Mutating a nanobody against a DUF1273 domain-containing protein

The target is a DUF1273 domain-containing protein from Papillibacter cinnamivorans.

Target sequence: MNDKQKICCFSGHRPAKLSFGYDEEHPDCLRLKIRLLSLIDEMSKKGVTTFLTGMAQGVDIFAAEAVIDIRRTYPEDKIRLIAVIPYEGQADRWNEKYRERYFNILAKSDDVITLQHRYTDNCMLERDRYMVDSSAYLIAVYNGSKGGTKYTIDYAIKKGLDVTIINPNTLVRENIPPSILKDLTR

Starting nanobody, numbered sequentially rather than by an antibody scheme: EVQLVESGGGVVQPGGSLRLSCAASGFRLYFYPMSWVRQAPGKGPEWVSRIEALDGSTYYADSVKGRFTISRDNSKNTLYLQMNSLRPEDTALYYCARWDWDTQEFESSSQGTLVTVSS

Folding the sequences together gives this model.
């Protein structure tokens, strides 16, 4: 990927940290999916053509499907989806329905980057760093809790990305306090 | 820049019909909930109708249900309000509004189009 200014990556929570959990028929899940579509459209108008997803359950999958939907509906935008997989077995222990969805998305992706063969303790964080290092923009769905999403946001801010943070409950764009970077020093 | 431009208003007799248009630019209607709002002389704004993003589900105020139809044409990026069986109390300035996710309100940058229903 030769032009970071045309690349946006995603970060966000897994279903357990979302108010609707695994119930994707819940109106709040539908509203989140619609909000993601509007954010991708905004990025496209800024000249973004490539979207990176880490393919974790929850927001990463919703974002991947949103990119595919826009690509199908507005092919003239020529947007692309790249899946960035932390290791080959990422979905091995997922339930069958979620595994089918995972591989269906990979089959529809414009590219799939698998960073390593086997799981290591840091592979998810390394995947997150790879995406941030490749991008100029981050869209994050973040509720304030500890975990990979917070790590990715903090890293992206440190690297100077244009970071958009969406509250998963209100769908409102959040301000980023300057003190977030200092949380990385512990 | 986000712009909304209404047209199709005018003077019509009771029982008549009008179709209002709202041409959108700077964003694509498909991705945003959209609404029609009206403001009668000397009164505050009144919500009329809403259409959801994506699936296009529609909702109406009780005062217009069965008489008005909201719709959109995504290829023309245009929102419509078909108004049938018009009554004098429908006289108002009509304007379209886009959902703003950050303020959680329907916002309008438009001037609106005047509908007058009189004998």
């Amino acid at each position: 990927m030769n032009d970071k200014q045309k690349i946006c990556c995603f970060s966000g929570h897994r279903p357990a940290k979302l108010s609707f959990g695994y119930d994707e028929e819940h109106p709040d899940c539908l509203r989140l999916k619609i909000r993601l579509l509007s954010l991708i459209d905004e990025m496209s108008k800024k000249g973004v053509t490539t979207f990176l997803t880490g393919m974790a359950q929850g927001v990463d999958i919703f974002a991947a499907e949103a990119v595919i939907d826009i690509r199908r509906t507005y092919p003239e935008d020529k947007i692309r989806l790249i899946a960035v997989i932390p290791y080959e077995g990422q979905a091995d222990r997922w339930n069958e329905k979620y595994r089918e969805r995972y591989f269906n998305i990979l089959a529809k992706s414009d590219d799939v980057i698998t960073l390593q063969h086997r799981y290591t303790d840091n592979c998810m964080l390394e995947r997150d760093r790879y995406m941030v290092d490749s991008s100029a923009y981050l869209i994050a769905v973040y509720n304030g809790s500890k975990g990979g999403t917070k790590y990715t946001i903090d890293y992206a801010i440190k690297k100077g990305l244009d970071v958009t943070i969406i509250n998963p409950n209100t769908l409102v764009r959040e301000n980023i306090p300057p003190s977030i970077l200092k949380d990385l020093t512990r | 820049e986000v712009q909304l431009v209404e047209s199709g208003g005018g003077v019509v007799q009771p029982g008549g019909s009008l179709r209002l248009s709202c041409a959108a630019s700077g964003f694509r209607l498909y991705f945003y909930p959209m609404s029609w709002v009206r403001q009668a002389p000397g009164k505050g704004p009144e919500w009329v109708s809403r259409i959801e993003a994506l699936d296009g589900s529609t909702y109406y105020a009780d005062s217009v249900k069965g008489r008005f139809t909201i719709s959109r044409d995504n290829s023309k990026n245009t929102l419509y309000l078909q108004m049938n069986s018009l009554r004098p109390e429908d006289t108002a300035l009509y304007y379209c509004a886009r959902w703003d996710w950050d303020t959680q309100e329907f916002e309008s940058s438009s001037q609106g189009t005047l509908v007058t229903v009189s004998s």

All structures and outcomes here come from computation, not measurement.

1. Problem: Does W101→Y, in the binder's CDR3 loop, enhance predicted affinity over the starting design? Solution: No, it is comparable. W101 rests against target I34, R35 and L171. Tyrosine keeps R35 and trades the other two for target S38, while binder R28 gains a salt bridge to target E76. A smaller aromatic ring seems adequate but offers no advantage, so W101 stays.

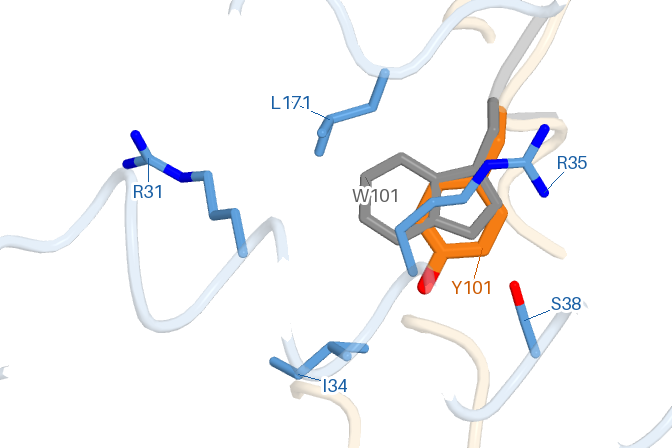
W101→Y, with the old side chain gray, the new one orange, and target R31, I34, R35, S38 and L171 blue. Dashes in these pictures mark polar contacts in a single prediction; the discussion ignores those that don't recur across predictions.

2. Problem: Is the effect of Y30→L, in CDR1, on computed affinity positive, negative, or null? Solution: Positive. The tyrosine only grazes target D69, T73 and Y74, whereas leucine settles against Y74. Binder R28 also picks up the salt bridge to target E76. That bridge appeared in the first variant without a net benefit, so the closer hydrophobic fit is the likelier explanation. L30 is carried forward.

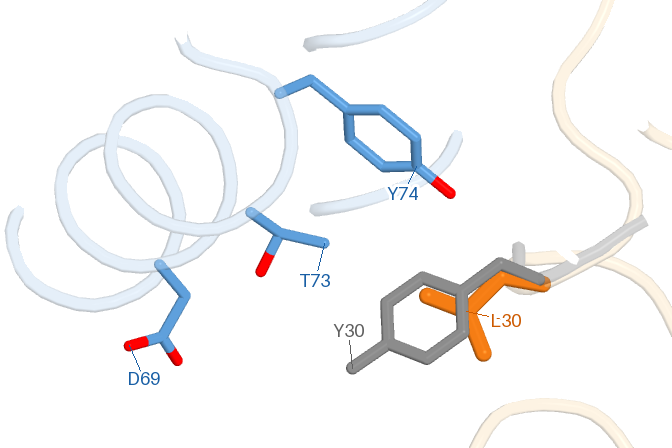
Y30→L beside target D69, T73 and Y74.

3. Problem: Is Y32→R, also in CDR1, predicted to strengthen or weaken binding? Solution: It is predicted to strengthen it. Tyrosine leans on S38 in a target helix, and arginine hydrogen-bonds to it instead. Binder W101 now reaches S38 too, although binder D102 loses its salt bridge to target R173 and binder Q104 its packing against target V172. A positive hydrogen-bond donor may suit this polar spot, with acidic target E42 nearby. R32 joins L30 in the best design so far.

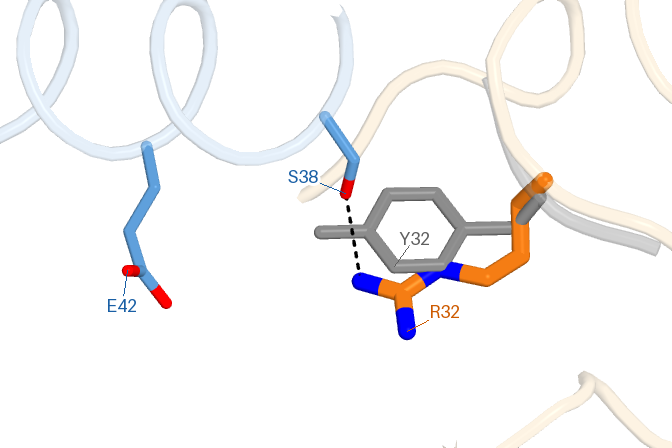
Y32→R beside target S38 and E42.

4. Problem: Explain what D102→Y, in CDR3, does to modelled binding. Solution: It severely impairs it. D102 forms a salt bridge with target R35 and a hydrogen bond to the backbone of target R173, linking a helix and a strand. The variant cannot be placed reliably on the target, probably because a bulky neutral ring cannot reproduce those bonds. D102 stays.

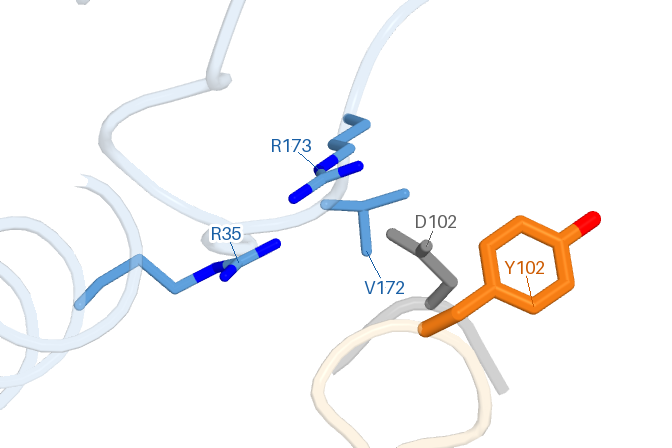
D102→Y with target R35, V172 and R173.

5. Problem: Does the W101→V variant show enhanced predicted affinity over the best design so far? Solution: No, it is greatly diminished. Tryptophan spans target I34, R35, S38 and L171, and with valine no dependable binding arrangement emerges. Valine is hydrophobic but presumably too short to cover this patch, and the mutation is dropped.

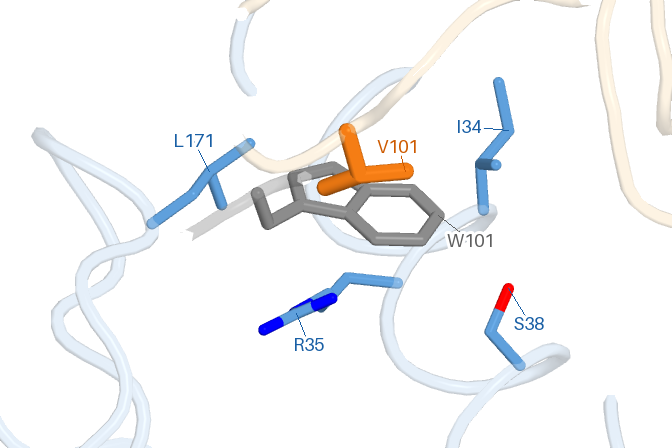
W101→V with target I34, R35, S38 and L171.

6. Problem: Is the effect of R28→E, in CDR1, on predicted affinity positive, negative, or null? Solution: Strongly negative. R28 lies against target D41 and Y74 and forms salt bridges with target D41, E76 and D77, though it sits near the like charge of target K45. The variant's position on the target is uncertain. Glutamate might suit K45, but repulsion from the acidic cluster plausibly outweighs that. It is not adopted.

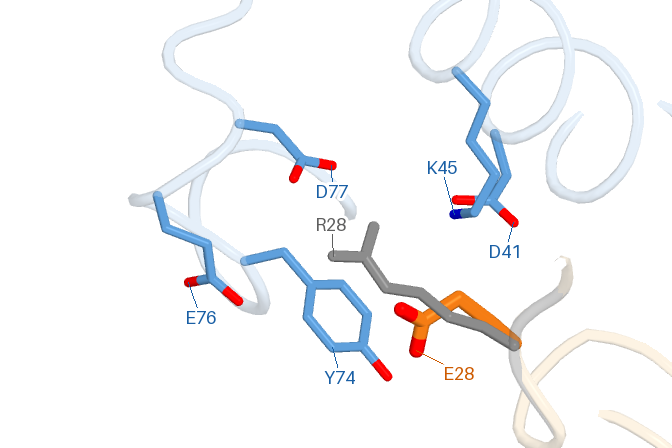
R28→E, laid onto the earlier design's pose, with target D41, K45, Y74, E76 and D77.

7. Problem: Is D102→L predicted to strengthen or weaken binding? Solution: It is predicted to weaken it sharply. Leucine is closer to aspartate in shape than tyrosine is, yet it also yields no trustworthy complex. Its side chain can neither pair with target R35 nor hydrogen-bond to the target R173 backbone, suggesting that the carboxylate is what matters. D102 is retained.

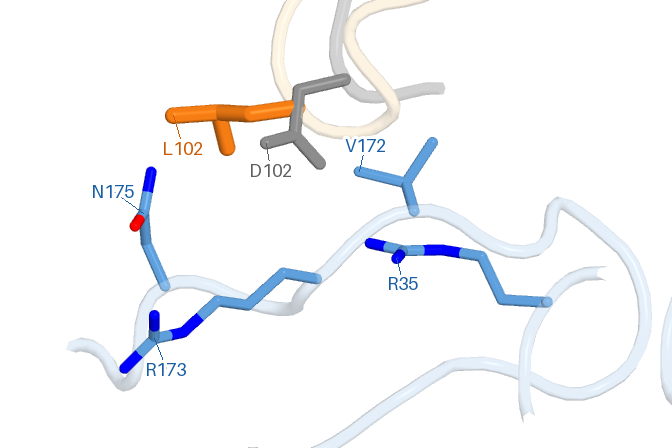
D102→L with target R35, V172, R173 and N175.

8. Problem: Explain what W101→D does to computed binding. Solution: It impairs it greatly. Aspartate could in principle pair with target R35, but it gives up the broad ring that also covers target I34, S38 and L171. Lost packing is a likely cause, although the modelled complex is too uncertain to show new contacts. W101 stays.

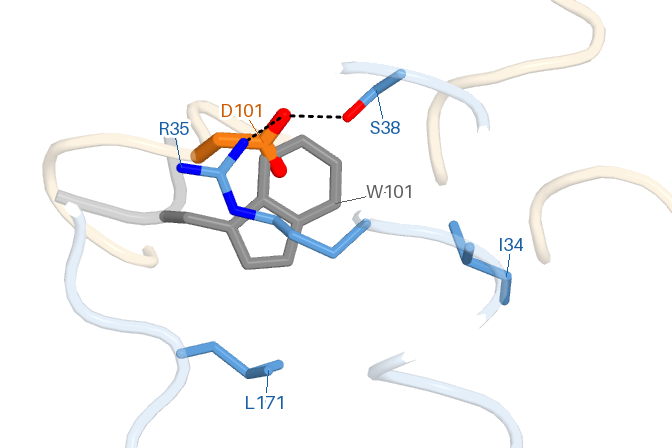
W101→D with target I34, R35, S38 and L171.

9. Problem: Does R28→F enhance predicted affinity over the best design so far? Solution: No, it is much diminished, and the binder has no reliable placement. Phenylalanine might still lie against target Y74, but it offers no charge or hydrogen-bond donor to target D41, E76 and D77. Packing alone appears insufficient here, and the variant is set aside.

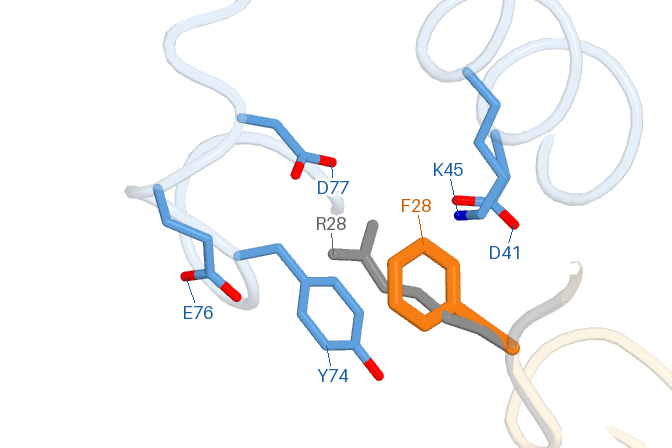
R28→F, laid onto the earlier design's pose, with target D41, K45, Y74, E76 and D77.

10. Problem: Is the effect of W101→A on modelled affinity positive, negative, or null? Solution: Negative, by a wide margin. A lone methyl group replaces the ring covering target I34, R35, S38 and L171, and no convincing complex results. As with valine, the lost surface is the probable reason. The best design so far is unchanged.

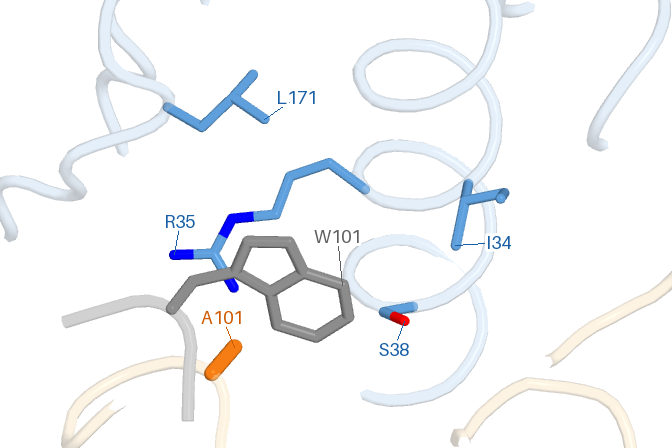
W101→A with target I34, R35, S38 and L171.

11. Problem: Is R28→H predicted to strengthen or weaken binding? Solution: It is predicted to strengthen it. Histidine gives up arginine's salt bridges but remains against target D41 and Y74. It hydrogen-bonds to target K45 and D77 and makes a backbone hydrogen bond with D41, while binder D102 regains its salt bridge to target R173. A largely neutral ring that both donates and accepts hydrogen bonds may suit this mix of charges, avoiding arginine's repulsion of K45 while supplying the polarity phenylalanine lacks. H28 is carried forward with L30 and R32.

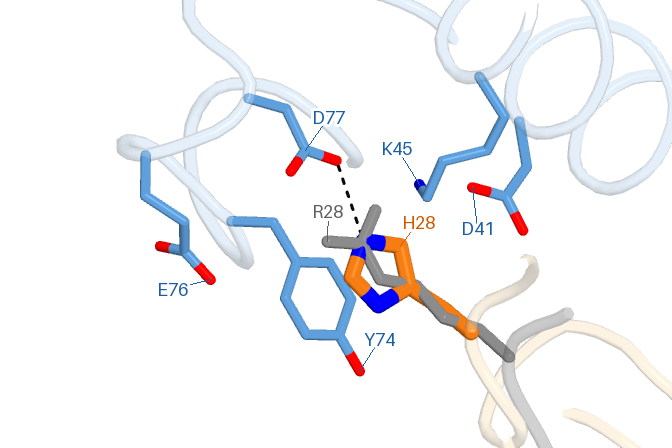
R28→H with target D41, K45, Y74, E76 and D77.

12. Problem: Explain what W101→F does to predicted binding. Solution: It leaves it about the same. Phenylalanine keeps target R35 and S38 but lets go of I34 and L171. Binder R32 loses its hydrogen bond to S38 and comes near the like charge of target R173. The contacts do not explain why these changes cost so little, though the tyrosine result also suggests that an aromatic ring is the main requirement. W101 is kept.

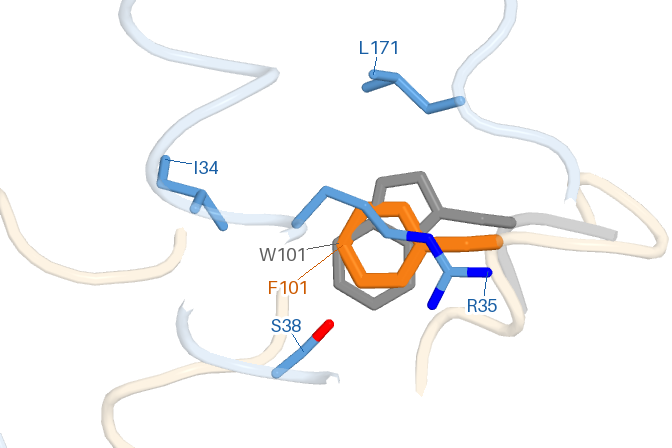
W101→F with target I34, R35, S38 and L171.

13. Problem: Does L54→V, in CDR2, enhance computed affinity over the best design so far? Solution: No, it is comparable. Leucine nestles against I34 and L37 on the target helix, while the shorter valine only brushes them. Close packing here seems to contribute little, and L54 stays.

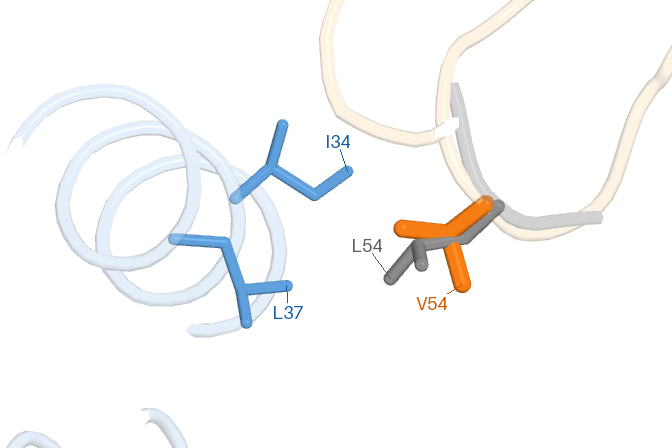
L54→V beside target I34 and L37.

14. Problem: With H28 now in the binder, is the effect of W101→D on predicted affinity positive, negative, or null? Solution: Negative. This time aspartate sits against target R35 and forms a salt bridge with it. However, the packing against target I34, S38 and L171 disappears, as does binder R32's hydrogen bond to S38. The charge pair apparently cannot repay those losses, and the mutation is again dropped.

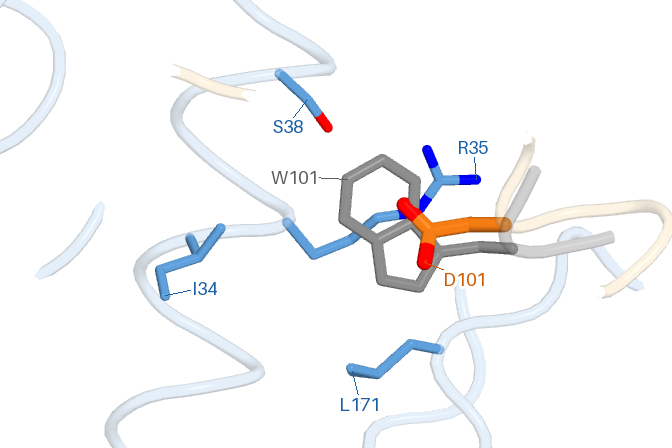
W101→D in the H28 design, with target I34, R35, S38 and L171.

15. Problem: Is W101→I predicted to strengthen or weaken binding? Solution: It is predicted to weaken it greatly. Isoleucine keeps target R35 but meets L39 and R173 in place of I34, S38 and L171. Binder H28 and R32 gain packing against target D77 and S38, respectively. However, R32 loses its hydrogen bond to S38, binder D102 its bond to the target R173 backbone, and binder A53 its contact with target I34. A branched side chain seems to shift the interface in a way that flat rings do not. W101 remains.

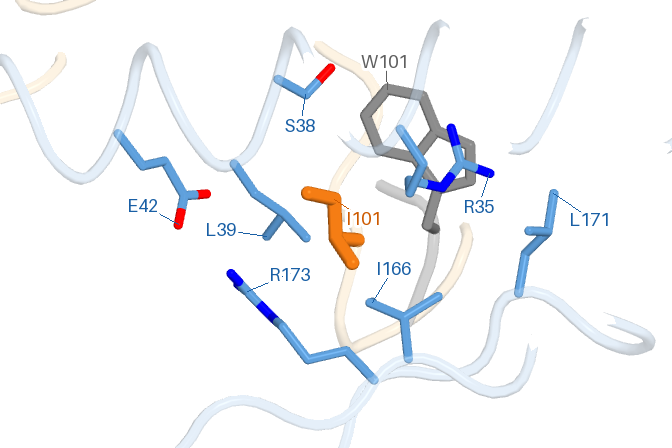
W101→I with target R35, S38, L39, E42, I166, L171 and R173.

The best design overall carries R28→H, Y30→L and Y32→R. Its interface is modelled with confidence, and it is predicted to bind far better than the starting nanobody.

Final sequence: EVQLVESGGGVVQPGGSLRLSCAASGFHLLFRPMSWVRQAPGKGPEWVSRIEALDGSTYYADSVKGRFTISRDNSKNTLYLQMNSLRPEDTALYYCARWDWDTQEFESSSQGTLVTVSS

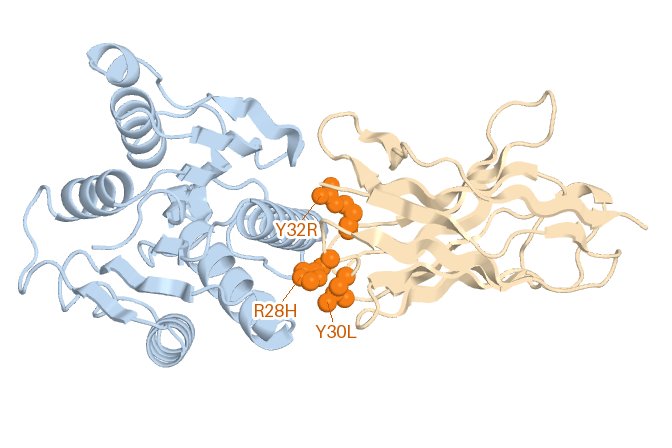
The final complex, with the target pale blue, the binder pale orange, and binder side chains H28, L30 and R32 as orange spheres.

Against this target, the predictions favor an aromatic residue at binder position 101 followed by aspartate at 102. Tryptophan covers target I34, R35, S38 and L171, and tyrosine or phenylalanine serves about as well. D102 engages target R35 and R173.

In CDR1 they favor histidine at 28, hydrogen-bonding among target D41, K45 and D77, and leucine at 30, against target Y74. At 32 they favor arginine, which hydrogen-bonds to target S38 and, in the final model, forms a salt bridge with target E42. Binder F31 rests on target L37, D41, I70 and Y74, and binder A53 on target I34, but neither has been varied. Binder position 54 accepts leucine or valine.

The choices predicted to harm binding, and so to avoid, are small, branched aliphatic or acidic side chains at 101, bulky uncharged ones at 102, and a negative charge or a nonpolar ring at 28.